Engineer: What surface does this nanobody cover?

Analyst: A patch of strands and loops on a DUF6916 domain-containing protein from Mesorhizobium, largely alanine, valine and proline, with some charged side chains. All structures and binding outcomes here are computed, not measured.

Engineer: The target sequence is: MASVSDFEQGQTFTIEAGGRQIPLELSAVKPIAASPRPGGGFSLLFKGPRDIALPQATYLFTGESGSHEIFIVPVAADATGRLYEAVFN

The starting nanobody, numbered sequentially, is: EVQLQESGGGLVQAGGSLRLSCAASGRTSSIFLVGWFRQAPGKEREFVAEINLDNGRTYYADSVKGRFTISRDNAKNTVYLQMNSLKPEDTAVYYCAAQVEDEVGSYYWGQGTQVTVSS

The two are predicted to dock like this:
């Protein structure tokens, strides 16, 4: 269902977890070579707050133009935030 | 719930090493993140290192990167902080902290273990 055209770098999404509304910024959209996915595979990199760690799970991402259920994996963190990757392959 | 117990602190000379342990009990299968924090007298508690138990990834504060290593032993529900090349500015109470999957945004804290690095 989700297409790479649904996502643009710089978009902000909100998820609800632990009774909180947590903002995640889409910091990268990267194509995946040699994907069996119709229209090509891609990965998304989201940046969230440093002080809230999200477990690896599927969340409902709500943006300006709609909502998507997206599975994310924590992949990095530093003083400015936490990074999560979603792979559509 | 989750209980955390730190051990391994003590007095050490600058340049020396210590290994801290954080033993978890209770609802340990729900823990997805374990970290170490430290607080020196008169300072705010600061992040030191963390390990994600789902994928094994680790992250370190710049001040300890290259000197400290966080690791785990899943069979013992224990997380370690190996501290090498210790400096007097590493002197602090070190706290273990854990997050569980169904309590996003909240930490369970240990009681702390004192590390003192003398010059």
């Amino acid at each position: 269902m989700a297409s790479v055209s649904d996502f643009e770098q710089g978009q902000t999404f909100t998820i609800e977890a632990g009774g909180r509304q947590i903002p995640l910024e889409l910091s990268a959209v990267k194509p995946i070579a040699a994907s069996p996915r119709p229209g090509g595979g891609f990965s998304l990199l989201f940046k969230g707050p440093r002080d809230i760690a999200l477990p690896q799970a599927t969340y409902l991402f709500t943006g300006e133009s709609g909502s998507h259920e997206i599975f994310i994996v924590p992949v990095a963190a530093d003083a400015t935030g936490r990074l999560y990757e979603a792979v559509f392959n | 719930e989750v209980q955390l117990q730190e051990s391994g602190g003590g007095l050490v000379q600058a340049g020396g090493s210590l290994r801290l342990s954080c033993a978890a009990s209770g609802r340990t299968s729900s823990i997805f993140l374990v970290g170490w924090f430290r607080q020196a007298p008169g300072k705010e508690r600061e992040f030191v290192a963390e390990i994600n138990l789902d994928n094994g990834r680790t992250y370190y504060a710049d001040s300890v990167k290259g000197r400290f290593t966080i690791s785990r032993d899943n069979a013992k529900n224990t997380v370690y902080l190996q501290m090498n090349s210790l400096k007097p500015e590493d002197t602090a109470v070190y706290y273990c902290a854990a997050q569980v999957e169904d309590e996003v945004g909240s930490y369970y804290w240990g009681q702390g273990t004192q590390v003192t690095v003398s010059s």

Consider D to S at nanobody position 54, in CDR2, which grazes target Q56. Does it raise, lower or preserve binding?

Analyst: The prediction preserves it, so the start remains our reference. Serine makes no lasting contact, and aspartate probably contributed little.

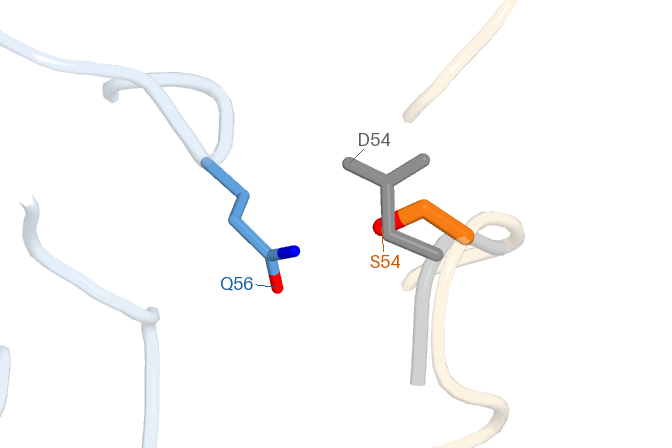
D to S at position 54 near Q56, with the old side chain gray, the new orange and target residues blue. Throughout, dashed lines are the polar contacts of just the one model drawn; some don't hold up in repeat predictions, and the text doesn't count them.

Engineer: I'm worried about Y to R at position 59. That CDR2 tyrosine lies along target V75 to A77, hydrogen-bonding to the V75 and A76 backbone. Should I be?

Analyst: Yes, predicted binding worsens, with no reliable placement. Arginine may be repelled by target R50 and R82.

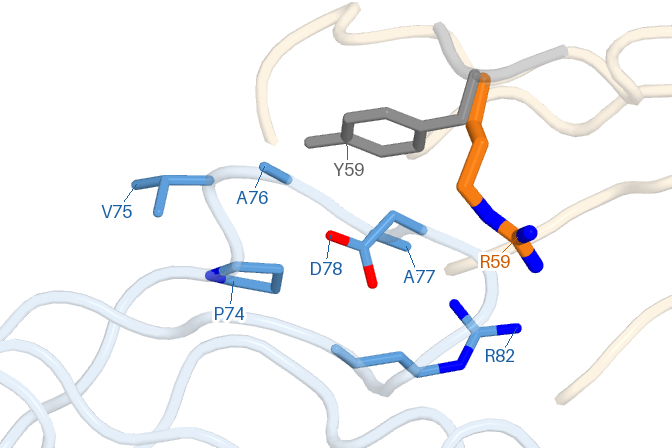
Y to R at position 59, with target P74 to D78 and R82.

Engineer: Give me a call on R to Y at position 57, which rests against target V75: keep, cut or indifferent?

Analyst: Keep; predicted binding improves, making this the reference. Tyrosine covers V75 to A77 and hydrogen-bonds to the A77 backbone, while binder Y59 reaches target R50 and A79. A flat ring likely suits these small nonpolar residues.

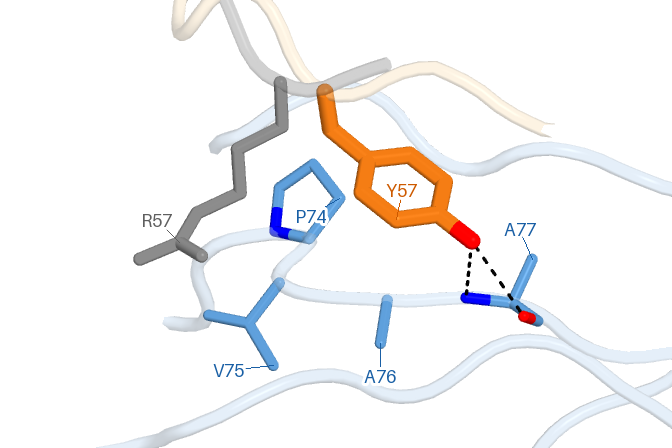
R to Y at position 57, with target P74 to A77.

Engineer: Consider V to I at position 104, in CDR3, touching target A17 and P55. Up, down or level?

Analyst: Level in the prediction, so valine stays. Isoleucine trades A17 for L54, apparently an even exchange.

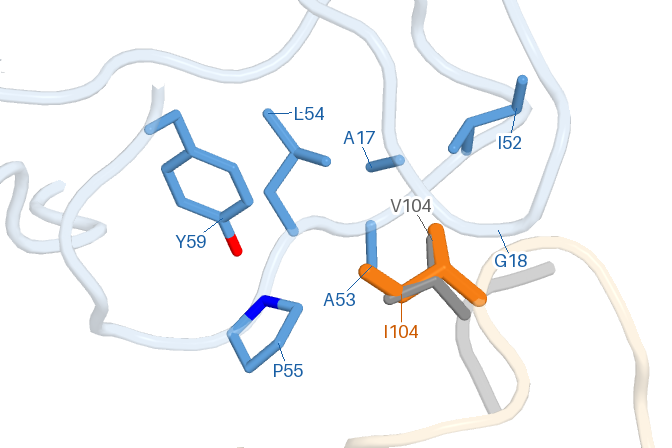
V to I at position 104, with target A17, G18 and I52 to P55.

Engineer: Should I worry about F to L at position 32, N to K at 52 and Y to E at 57? F32, in CDR1, covers target A53 to P55, N52 grazes P74, and Y57 covers V75 to A77.

Analyst: Yes, predicted binding falls sharply, without a credible pose. Losing aromatic packing could explain it, but no single mutation can be blamed.

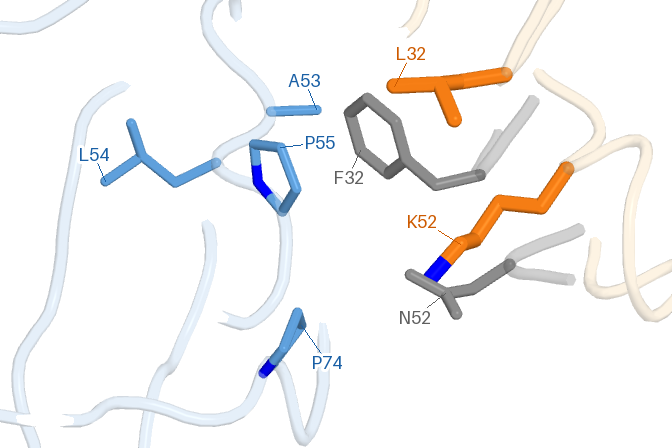
F to L at position 32 and N to K at 52, with target A53 to P55 and P74.

Engineer: Your call on G to V at position 105, which brushes target R20?

Analyst: Cut; modelled binding is far worse and the placement uncertain. So faint a contact doesn't explain that; perhaps CDR3 needs a backbone shape that branched valine resists.

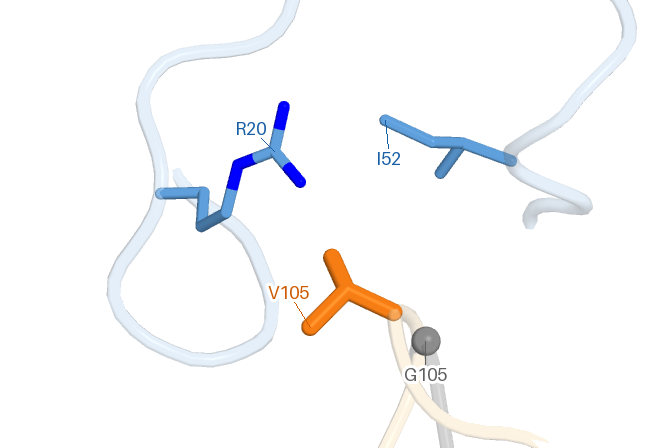
G to V at position 105, with target R20 and I52.

Engineer: Consider L to S at position 33, E to Y at 50 and Y to F at 59. L33 skims target A53 and R82, E50 salt-bridges R50 and R82, and Y59 contacts R50 and A77 to A79. Which way?

Analyst: Far lower predicted binding, with no dependable pose. Removing the acid and the tyrosine hydroxyl plausibly costs polar anchors, though the effects are entangled.

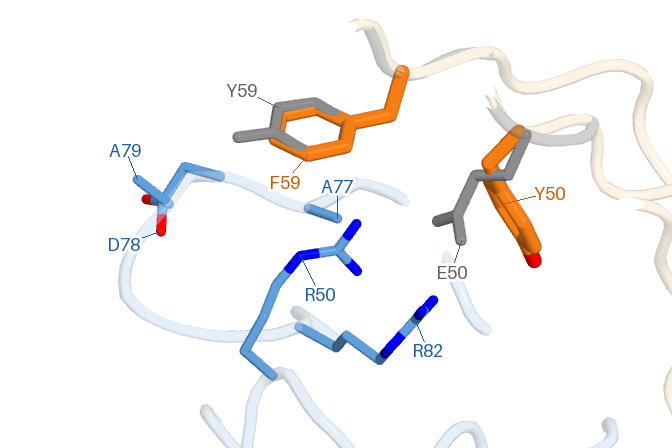
Y to F at position 59 and E to Y at 50, laid onto the earlier pose, with target R50, A77 to A79 and R82.

Engineer: Might D to Y at position 54, V to I at 104 and S to D at 106 wreck binding? D54 grazes target Q56, V104 touches A17 and P55, and S106 has no steady partner.

Analyst: No, binding should improve greatly, and this becomes the reference. Y54 lies against P55, Q56 and P74, hydrogen-bonding to the Q56 backbone. I104 meets I52 and P55; D106 stays unengaged. Binder N52 gains a backbone hydrogen bond to P74, while Y57 loses its bond to A77. A ring against prolines is a plausible cause, but this mutant doesn't isolate it.

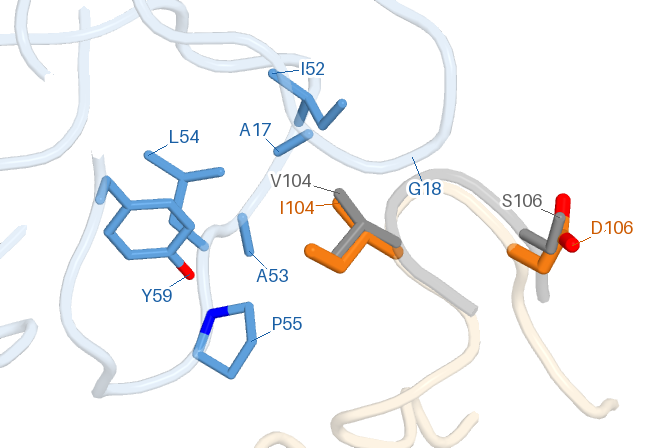
V to I at position 104 and S to D at 106, with target A17, G18 and I52 to P55.

Engineer: Keep or cut E to F at position 101 with I to F at 104? Both touch target P55, and I104 also touches I52.

Analyst: Cut; predicted binding drops steeply, with no convincing placement. The added rings may crowd P55.

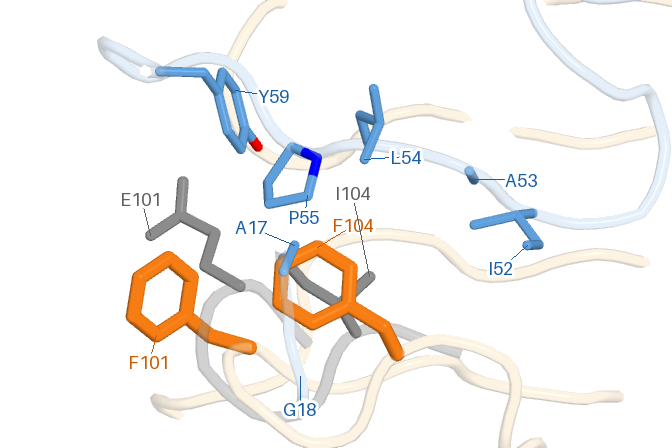
I to F at position 104 and E to F at 101, with target A17, G18 and I52 to P55.

Engineer: Consider L to F at position 33, N to D at 55 and Y to N at 57. L33 skims target A53 and R82, N55 hydrogen-bonds to the P74 backbone, and Y57 covers V75 and A76. What happens?

Analyst: Predicted binding declines. F33 settles against A53 and R82, and N57 bonds to the V75 backbone, but the tyrosine's packing goes. D55 loses its bond, probably because aspartate cannot donate to a backbone carbonyl.

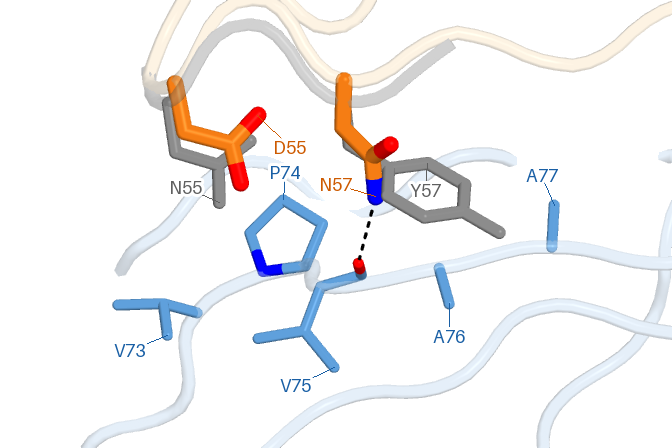
Y to N at position 57 and N to D at 55, with target V73 to A77.

Engineer: I'm uneasy about N to V at position 52 with I to L at 104. N52 bonds to target P74's backbone, and I104 touches I52 and P55. Should I be?

Analyst: Yes, expect much weaker binding. V52 touches P74 without hydrogen bonding. L104 swaps I52 for A17, and its backbone bonds to R20. Either mutation could be responsible.

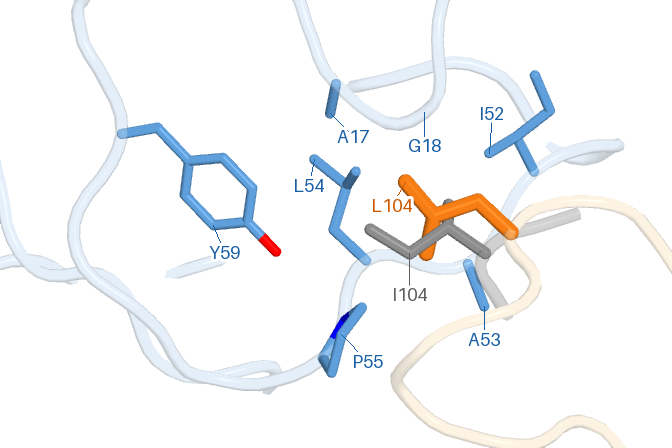
I to L at position 104, with target A17, G18 and I52 to P55.

Engineer: Your call on N to F at position 52, the partner of target P74, with Y to W at 107, which has no steady contact?

Analyst: Cut; modelled binding worsens. F52 leans on P74, and W107 finds no partner. The lost hydrogen bond is the likelier cause.

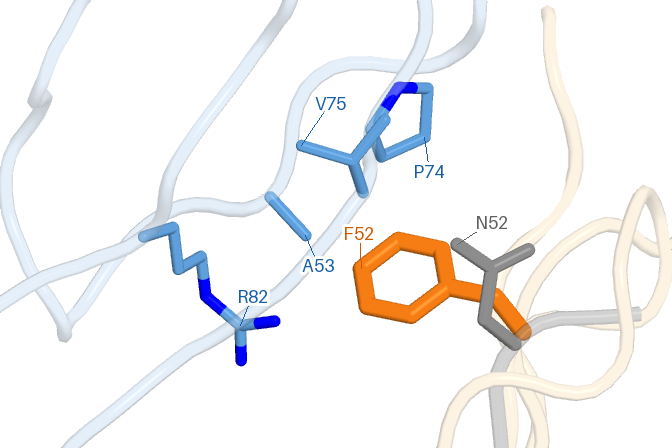
N to F at position 52, with target A53, P74, V75 and R82.

Engineer: Consider E to R at binder position 50, which salt-bridges target R50 and R82. Raise, lower or preserve?

Analyst: It lowers predicted binding drastically, leaving no trustworthy pose. A positive charge facing those arginines presumably turns attraction into repulsion.

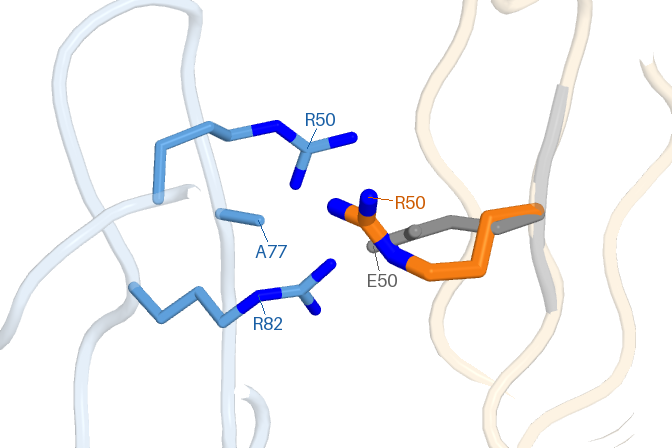
E to R at position 50, laid onto the earlier pose, with target R50, A77 and R82.

Engineer: Should F to I at position 32 with Y to Q at 54 concern me? F32 covers target A53 to P55, and Y54 contacts P55, Q56 and P74.

Analyst: Yes, predicted binding is far weaker. I32 misses L54, and Q54 keeps the Q56 backbone bond but loses the packing. Binder Q99 gains backbone bonds to target D51 and A53, which apparently cannot replace the rings.

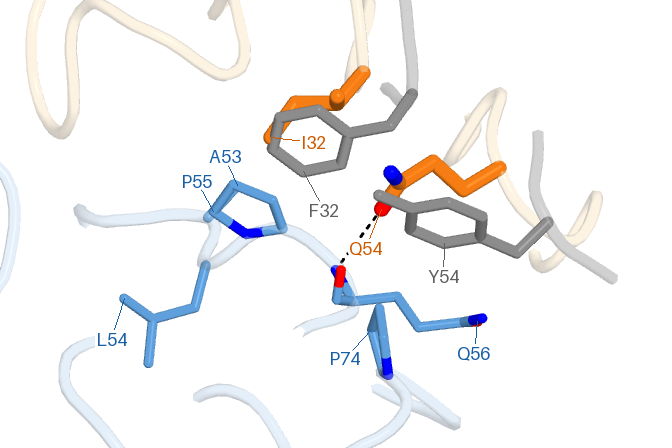
Y to Q at position 54 and F to I at 32, with target A53 to Q56 and P74.

Engineer: And your call on V to T at position 100 with Y to H at 107? Neither steadily touches the target.

Analyst: Keep; predicted binding improves, giving a new reference. Neither new residue makes steady contact, so the effect may be indirect, through CDR3 shape. Binder Y57 regains its A77 bond, Y59 packs against A79 and I104 reaches A17, while N55 loses its P74 bond.

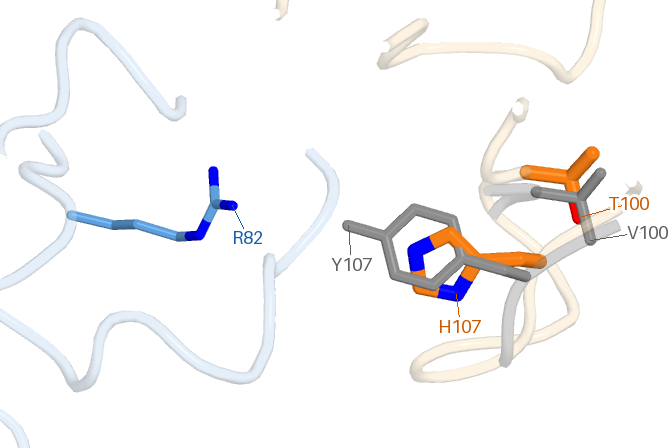
Y to H at position 107 and V to T at 100, with target R82.

Engineer: Consider N to F at position 52 alone, where asparagine bonds to target P74's backbone. Which way?

Analyst: Sharply down in the prediction. F52 only rests against P74, and although binder N55 picks up that bond, Y57 loses A76 and A77. The ring probably displaces CDR2.

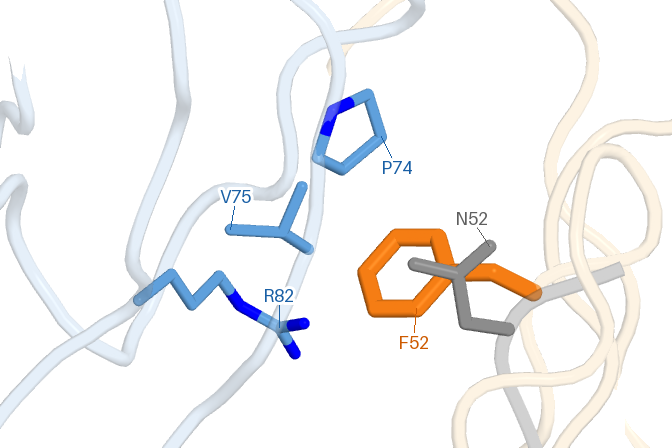
N to F at position 52, with target P74, V75 and R82.

Engineer: I'm worried about N to E at position 52 with G to E at 105. N52 bonds to target P74, and G105 brushes I52. Should I be?

Analyst: Yes, predicted binding worsens. E105 salt-bridges target R20, but E52 touches P74 without a hydrogen bond, and Y57 loses its A77 bond. The new bridge seemingly fails to compensate.

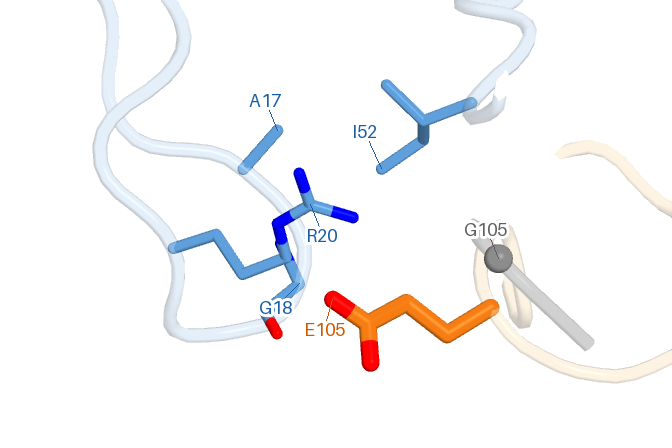
G to E at position 105, with target A17, G18, R20 and I52.

Engineer: Give me a call on F to L at position 32 alone, over target A53 to P55.

Analyst: Cut; predicted binding is far worse. Leucine misses L54, binder Y54 loses P55 and its Q56 bond, and N52 loses its P74 bond. The ring seems to support neighboring contacts too.

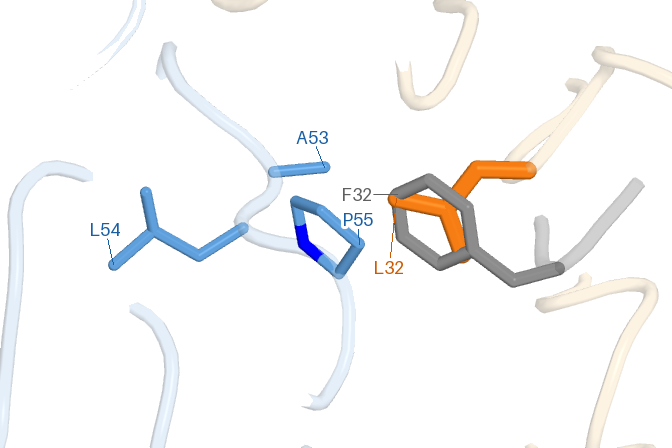
F to L at position 32, with target A53 to P55.

Engineer: Which design is best overall?

Analyst: The one carrying Y54, Y57, T100, I104, D106 and H107, with a confidently modelled interface and far better predicted binding than the start: EVQLQESGGGLVQAGGSLRLSCAASGRTSSIFLVGWFRQAPGKEREFVAEINLYNGYTYYADSVKGRFTISRDNAKNTVYLQMNSLKPEDTAVYYCAAQTEDEIGDHYWGQGTQVTVSS

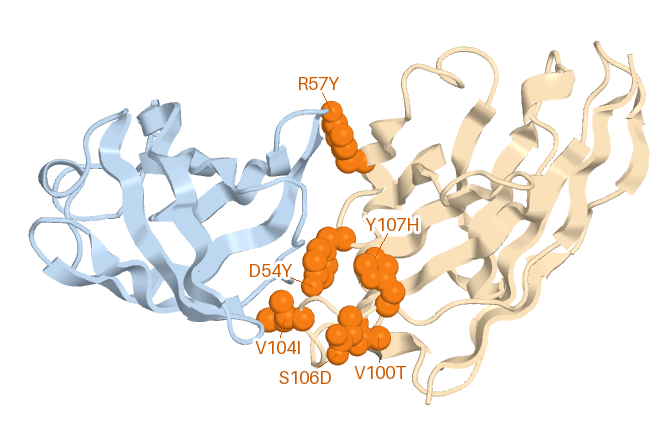
The final complex, target pale blue and binder pale orange, with side chains that differ from the start as orange spheres.

Engineer: So what does this target want?

Analyst: The predictions favor aromatic rings over its small nonpolar residues: binder F32 on target A53 to P55, Y54 against P55 and P74, and Y57 and Y59 along A76 to A79, with each tyrosine also hydrogen-bonding to backbone. They favor an acid at binder 50 facing target R50 and R82, asparagine at 52 and probably 55 for the P74 and V75 backbone, and valine or isoleucine at 104 beside P55. Avoid arginine at 50 or 59, leucine at 32, a ring at 52 and valine at 105.